# Nanobody recognition of a hemerythrin-like protein

The target was the hemerythrin-like domain-containing protein from Bacterioplanes sanyensis.

Target sequence: MEYNECPVLDSEAVNREHDELVRLVNQAEYEAFMGRPARRQLLQLQHYMQQHFQQENSALTALSLPLAEQHQSDHQRLLALVERAYNSGDLDEMLEILTDQLPDAIVQHIDRFDRQAVNWLKRHQHSAA

Starting nanobody, numbered sequentially along the chain: QVQLQESGGGLVQAGDSLRLSCAASGRTLSIYRVGWFRQAPGKEREFVAASAGRGKYADSVKGRFTISRNNAKNTVYLQMNSLKPEDTAVYYCVATTGFIRRGKYVASSFDYWGQGTQVTVSS

A model of the two together, with the target as the first chain:
Amino acid sequence: MEYNECPVLDSEAVNREHDELVRLVNQAEYEAFMGRPARRQLLQLQHYMQQHFQQENSALTALSLPLAEQHQSDHQRLLALVERAYNSGDLDEMLEILTDQLPDAIVQHIDRFDRQAVNWLKRHQHSAA
Amino acid sequence: QVQLQESGGGLVQAGDSLRLSCAASGRTLSIYRVGWFRQAPGKEREFVAASAGRGKYADSVKGRFTISRNNAKNTVYLQMNSLKPEDTAVYYCVATTGFIRRGKYVASSFDYWGQGTQVTVSS
Repeated sequence: MEYNECPVLDSEAVNREHDELVRLVNQAEYEAFMGRPARRQLLQLQHYMQQHFQQENSALTALSLPLAEQHQSDHQRLLALVERAYNSGDLDEMLEILTDQLPDAIVQHIDRFDRQAVNWLKRHQHSAA
Repeated sequence: QVQLQESGGGLVQAGDSLRLSCAASGRTLSIYRVGWFRQAPGKEREFVAASAGRGKYADSVKGRFTISRNNAKNTVYLQMNSLKPEDTAVYYCVATTGFIRRGKYVASSFDYWGQGTQVTVSS
């Protein structure tokens, strides 16, 4: 996925997290495209997502951000795509997830949830950085 | 920059098999997404195959053509079985380092092109 597919938000820290997410997706996609199982790369992606979503979910709840439950549920949707790619054993299904389903889900997640959260924190004088 | 050179084209009969080779130089193919296009006289360039996962193929060649790569030899292959007169074309080896989202295997997706090799299939 191209880095410019992610909307630029009013938070450098959040934008940097999205850039790292894209890098890890592309690392896994490259291995799968070359005909390799990408197991280590998908585990690195999953681990990064689990850690950062857990931190974000804690903040969503502690600060009572709007749509916190739906935001957390969407994190599970993104994780489920990565888990399905890891468990697939089929390079063609893995490539479909990494080049289509997951990039689309990431962009939708940022537009629906991360943008709103960043804007809400800014209006209420919280740093999203 | 990578340079691509095709070989293995020629004149064959319908039903024959042919193997095209594409030797790369200047850079290793291990960082490239690679494929094959073809162009029949008076027609647009047409996608044939890409080395993506188990291979992606145009519908007109599925089950007859197989793409493979050997990174140690810096070479891409196209095995063409059960050739038909409609397979007559110039075949181009293609490469890119660019991302191919949603499997959009169109000519503009590939930055590097070989000079082509002629395949002629007589009835």

All structures and binding effects described here were computed, not measured.

## 1. Phe99Leu and Tyr105Glu

Predicted affinity was much lower with Phe99Leu and Tyr105Glu than in the parent, the starting nanobody. In CDR3, Phe99 had rested against target Met1, Glu29 and Thr99, while Tyr105 grazed target Phe33. The variant could not be placed reliably, and either mutation may have been responsible.

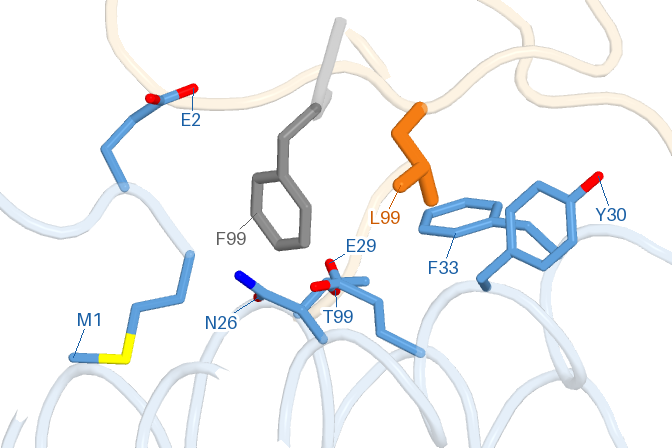
Phe99Leu near target Met1, Glu29 and Thr99, with the old side chain gray, the new one orange and target residues blue. These views use one predicted model apiece and draw its polar contacts as dashes; the text goes by what most predictions agree on, which may be fewer bonds.

## 2. Ser30Asn and Arg33His

The CDR1 mutations Ser30Asn and Arg33His were predicted to diminish binding sharply. Ser30 had made a backbone hydrogen bond to target Tyr30, and Arg33 had formed a salt bridge with target Glu29 while lying against Phe33. No dependable binding mode emerged. Shorter and usually neutral, histidine probably replaced arginine poorly, although it was not tested alone.

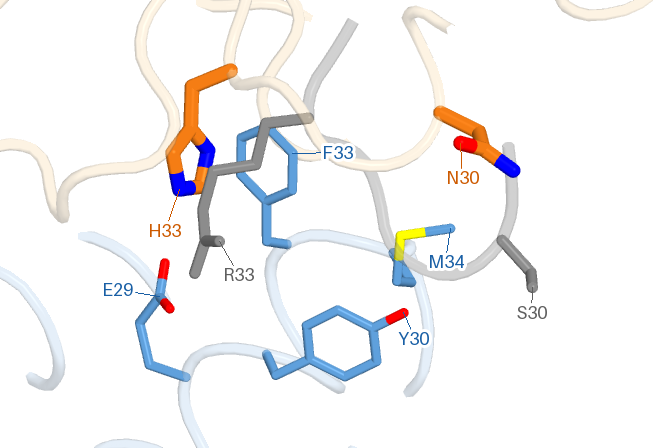
Ser30Asn and Arg33His beside target Glu29, Tyr30 and Phe33.

## 3. Phe99Asn and Ile100Asn

Together, Phe99Asn and Ile100Asn gave far lower predicted affinity. Phe99 had supplied a broad nonpolar contact, and Ile100 had brushed target Thr99. Two small polar amides may have been poor substitutes for that hydrophobic CDR3 surface, but the modelled complex was too uncertain to tell.

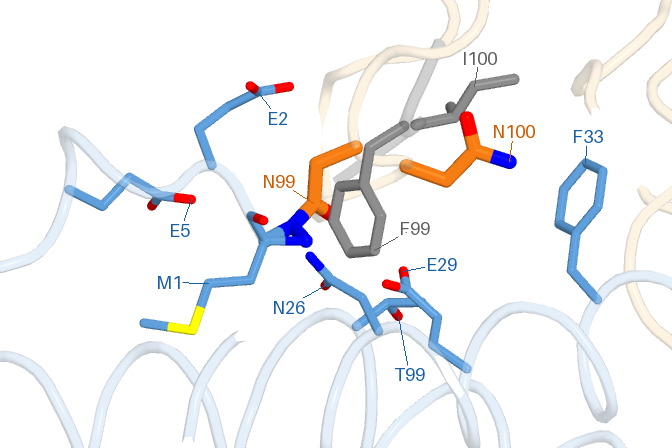
Phe99Asn and Ile100Asn near target Met1, Glu29 and Thr99.

## 4. Ser109Arg

Ser109Arg was predicted to boost binding, and this variant became the parent. Neither residue at this CDR3 position made a persistent contact with the target, so the contacts did not explain the gain. Long-range attraction to the acidic target was one possibility.

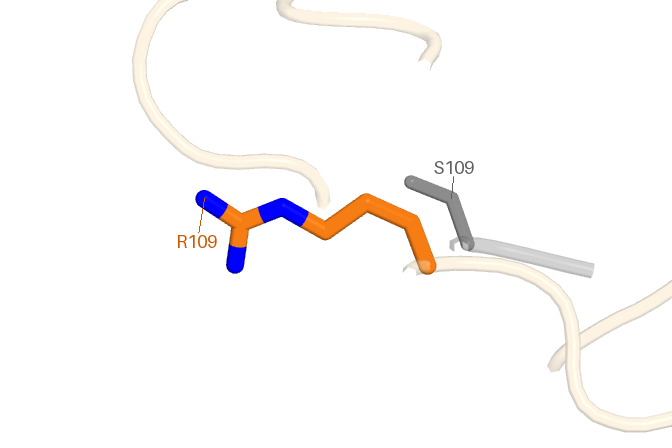
Ser109Arg, with no target residue close enough to be drawn.

## 5. Tyr32Gln

Predicted affinity fell steeply with Tyr32Gln. The CDR1 tyrosine had only skimmed target Met34, yet the variant had no well-defined placement. So light a contact hardly accounted for the loss; the ring may instead have supported the binding loops.

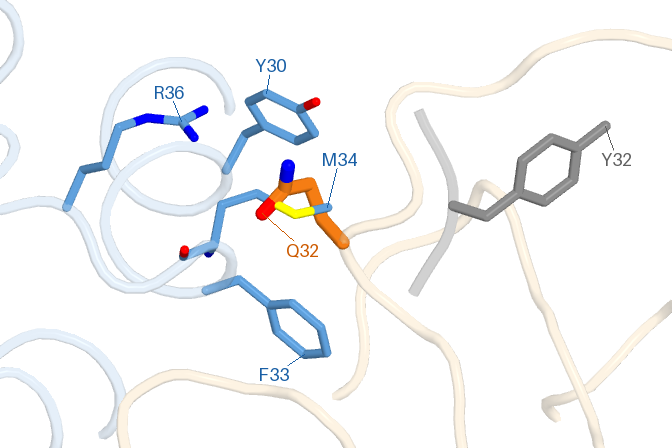
Tyr32Gln laid onto the parent's pose, near target Phe33 and Met34.

## 6. Ala52Thr and Phe99Ile

Combining Ala52Thr with Phe99Ile was predicted to diminish binding greatly. Ala52 in CDR2 had sat against target Phe33, and Phe99 in this parent reached target Met1, Asn26, Glu29 and Thr99. The variant's orientation was unresolved. Crowding by threonine or loss of the flat ring could each have contributed.

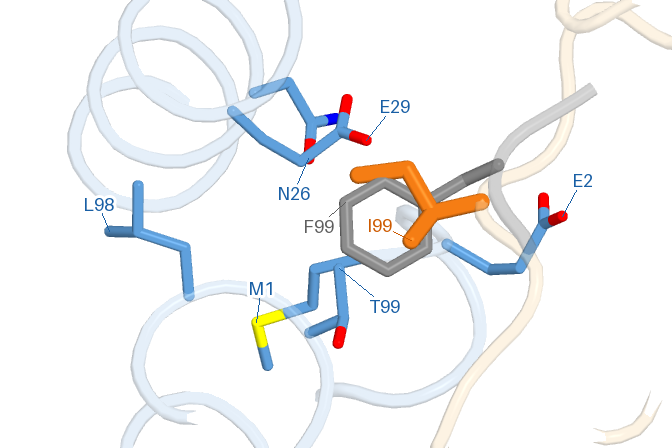
Phe99Ile near target Met1, Asn26, Glu29 and Thr99.

## 7. Arg33Asn and Gly53Glu

With Arg33Asn and Gly53Glu, predicted affinity was far lower. Arg33 had paired with target Glu29, and Gly53 in CDR2 had shared a backbone-to-backbone hydrogen bond with target Phe33. No credible complex was obtained. The pair removed a positive charge and added a negative one near target Asp92, both plausibly unfavorable.

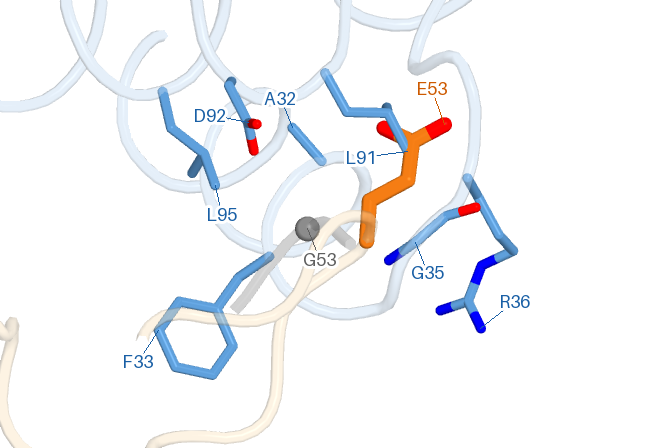
Gly53Glu laid onto the parent's pose, near target Phe33, Leu91, Asp92 and Leu95.

## 8. Arg101His

Arg101His lowered predicted affinity. This CDR3 arginine had formed salt bridges with target Glu5 and Asp104, touched Pro103, and hydrogen-bonded to the backbone of Thr99 and Asp100. The variant's position was uncertain, and histidine presumably lacked the reach and charge to sustain that network.

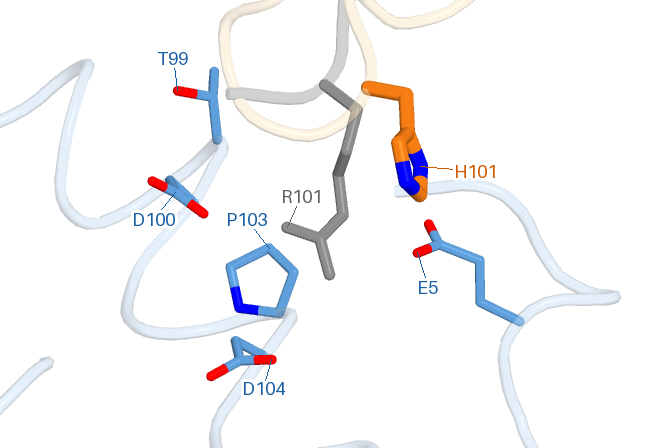
Arg101His among target Glu5, Thr99, Asp100, Pro103 and Asp104.

## 9. Arg54Asn

Predicted affinity was higher with Arg54Asn, which was carried forward. In CDR2, Arg54 had formed salt bridges with target Asp90 and Asp92, whereas asparagine nestled against Leu91 and Asp92. A compact polar residue may have fitted better here, since exposed salt bridges often repay little of the cost of ordering and desolvating a long side chain.

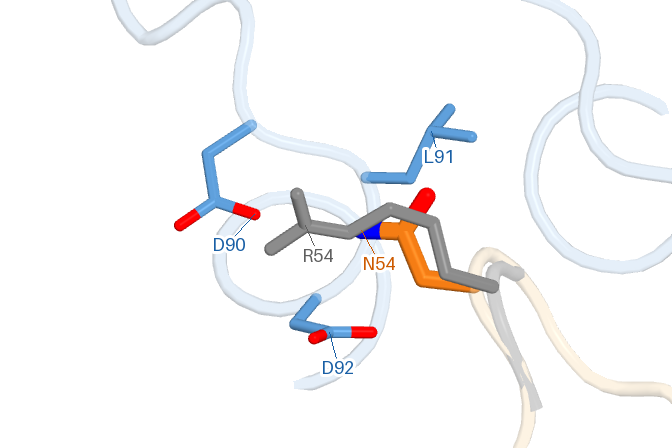
Arg54Asn beside target Asp90, Leu91 and Asp92.

## 10. Ala52Leu

A large drop in predicted affinity followed Ala52Leu. Alanine's methyl group had met target Phe33, but the leucine variant found no convincing fit. Together with the earlier variant containing threonine, this suggested little room for a larger side chain.

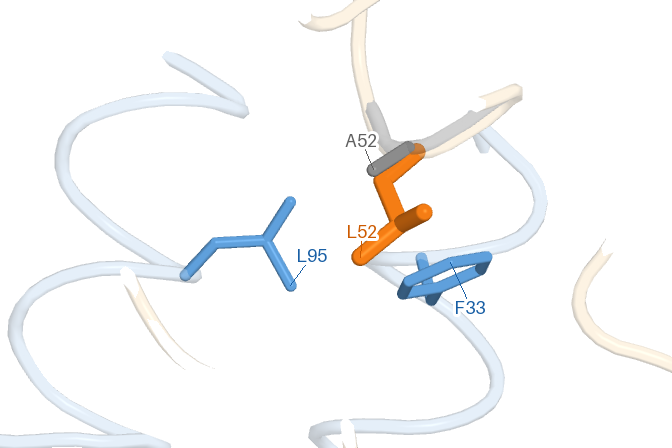
Ala52Leu laid onto the parent's pose, near target Phe33 and Leu95.

## 11. Gly53Thr

Gly53Thr was predicted to diminish binding. Threonine kept the backbone hydrogen bond to target Phe33, gained contacts with Leu91 and Leu95, and hydrogen-bonded to Asp92, but the nanobody's Asn54 lost touch with Leu91. The added contacts did not explain the decline. As glutamate may have done, threonine perhaps strained a loop suited to glycine.

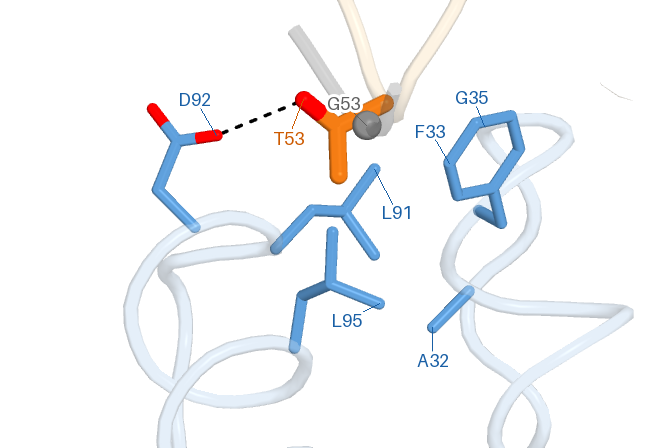
Gly53Thr near target Phe33, Leu91, Asp92 and Leu95.

## 12. Gly103Leu and Tyr105Phe

Gly103Leu and Tyr105Phe were predicted to boost binding strongly, and both entered the parent. In CDR3, Gly103 had only brushed target Thr99, whereas leucine lay against Phe33, Leu95 and Thr99. Phe105 settled onto target Phe33, which tyrosine had merely grazed. Better burial of this hydrophobic patch probably outweighed the loss of the bond from nanobody Ser30 to target Tyr30, though the two mutations' shares could not be separated.

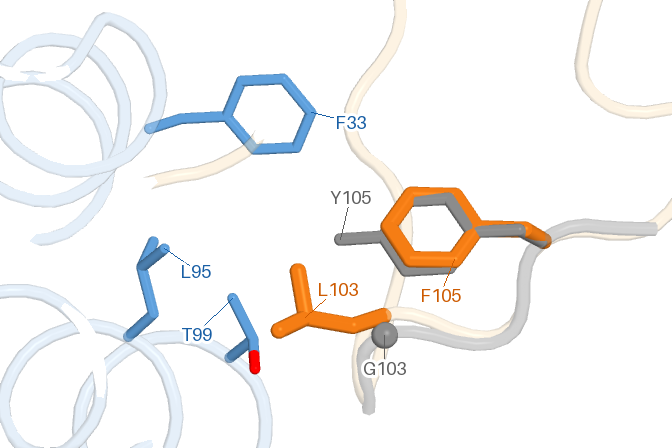
Gly103Leu and Tyr105Phe beside target Phe33, Leu95 and Thr99.

## 13. Arg33Glu

Predicted affinity was much lower for Arg33Glu. Arginine had both contacted target Phe33 and paired with Glu29, and the variant could not be positioned with any certainty. Reversing the charge probably turned attraction to Glu29 into repulsion.

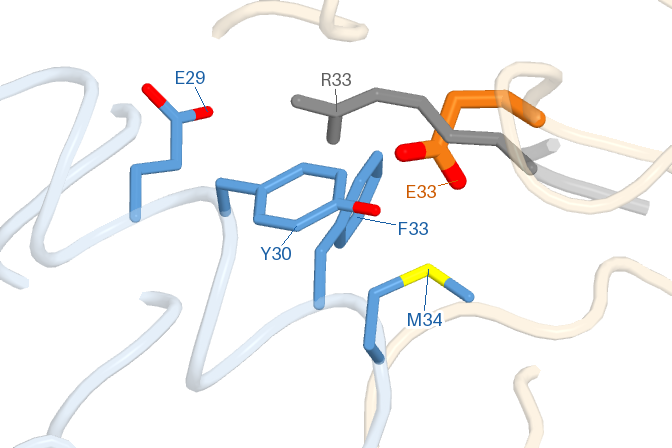
Arg33Glu near target Glu29 and Phe33.

## 14. Phe99Trp and Arg102Tyr

The CDR3 pair Phe99Trp and Arg102Tyr gave markedly lower predicted affinity. Tryptophan kept target Met1 and Glu29 but exchanged Thr99 for Asn26. Tyrosine retained the backbone hydrogen bond to target Thr99 and hydrogen-bonded to Asp104, but forfeited arginine's salt bridges with Asp100 and Asp104. Elsewhere in the nanobody, Ser30 regained its bond and Arg101 lost close contact with target Glu5. Lost charge, added bulk or both may have caused the decline.

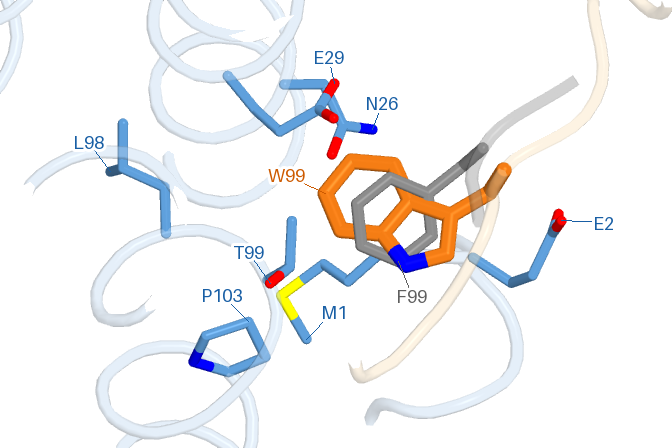
Phe99Trp near target Met1, Asn26, Glu29 and Thr99.

## 15. Arg101Leu

Arg101Leu was predicted to diminish binding severely. In this parent, arginine formed salt bridges with target Glu5, Asp100 and Asp104; leucine only grazed Glu5. Neighboring Arg102 also lost its backbone hydrogen bond to target Thr99. As with histidine, the acidic pocket appeared to need a long, positively charged side chain.

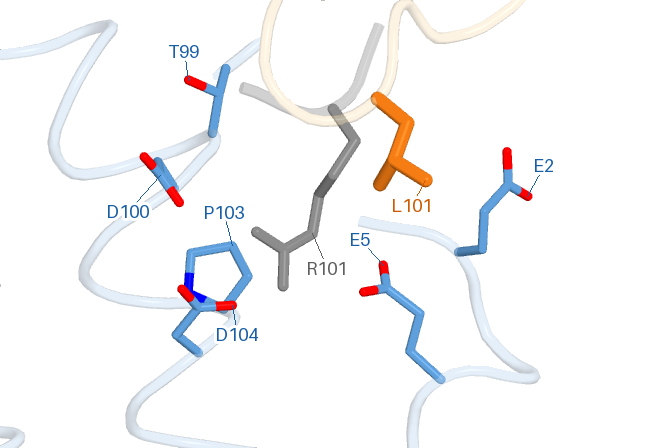
Arg101Leu among target Glu5, Thr99, Asp100 and Asp104.

## 16. Arg33Ile

With Arg33Ile, predicted affinity dropped far below the parent's. Isoleucine preserved the contact with target Phe33 but not the salt bridge with Glu29. Nanobody Phe99 and Leu103 lost target Thr99, and Asn54 lost its hydrogen bond to Asp92. Although Ser30 regained its bond and Phe99 reached target Asn26, the salt bridge seemed necessary to seat the loops.

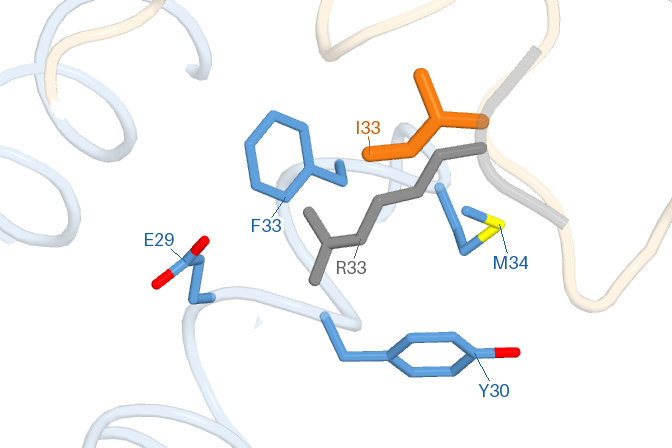
Arg33Ile beside target Glu29 and Phe33.

## 17. Leu103Lys

Leu103Lys led to much lower predicted affinity. Lysine formed a salt bridge with target Glu96 but gave up leucine's contacts with Phe33, Leu95 and Thr99. Nanobody Phe99 and Arg102 lost interactions with target Thr99, and Ile100 lost Phe33. New contacts from Ser30, Arg69 and Phe99 apparently could not offset uncovering the hydrophobic patch.

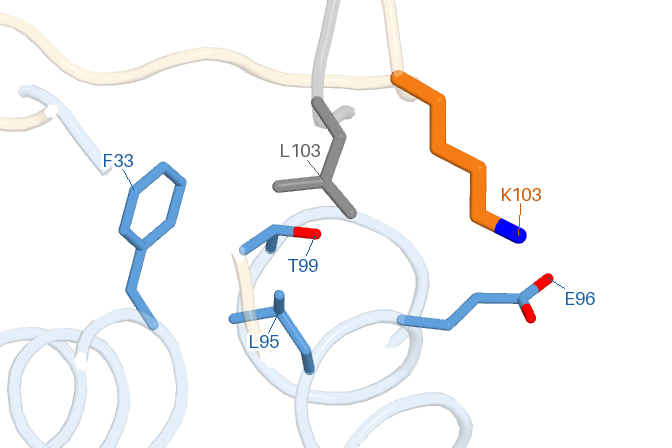
Leu103Lys near target Phe33, Leu95, Glu96 and Thr99.

## The final design and the target's preferences

The best design, variant 12, carried Arg54Asn, Gly103Leu, Tyr105Phe and Ser109Arg. Its interface was modelled with confidence, and its predicted affinity was far higher than that of the starting nanobody.

Final sequence: QVQLQESGGGLVQAGDSLRLSCAASGRTLSIYRVGWFRQAPGKEREFVAASAGNGKYADSVKGRFTISRNNAKNTVYLQMNSLKPEDTAVYYCVATTGFIRRLKFVASRFDYWGQGTQVTVSS

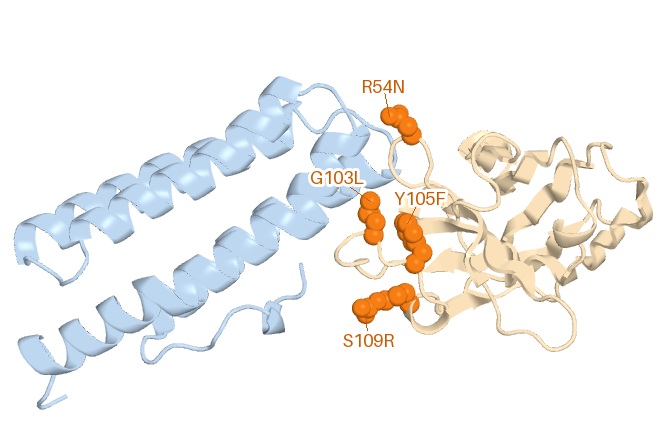
The final complex, with the target pale blue, the nanobody pale orange and side chains that differ from the start as orange spheres.

The predictions favored nonpolar cover around target Phe33 and Leu95, supplied by nanobody Ile100, Leu103 and Phe105, with small residues at Ala52 and Gly53. They also favored long, positive side chains at particular acidic sites: Arg33 for target Glu29, and Arg101 for Glu5, Asp100 and Asp104. Nanobody Phe99 and Arg102 appeared worth keeping, although neither was mutated alone. Near target Asp92, which paired with nanobody Lys56, compact Asn54 was preferred to arginine. Tyr32 and Arg109 were favored for reasons the contacts left unclear.

The predictions argued against enlarging nanobody positions 52 or 53, removing the charge at 33 or 101, and putting lysine at 103, where a new salt bridge did not make up for lost hydrophobic contact.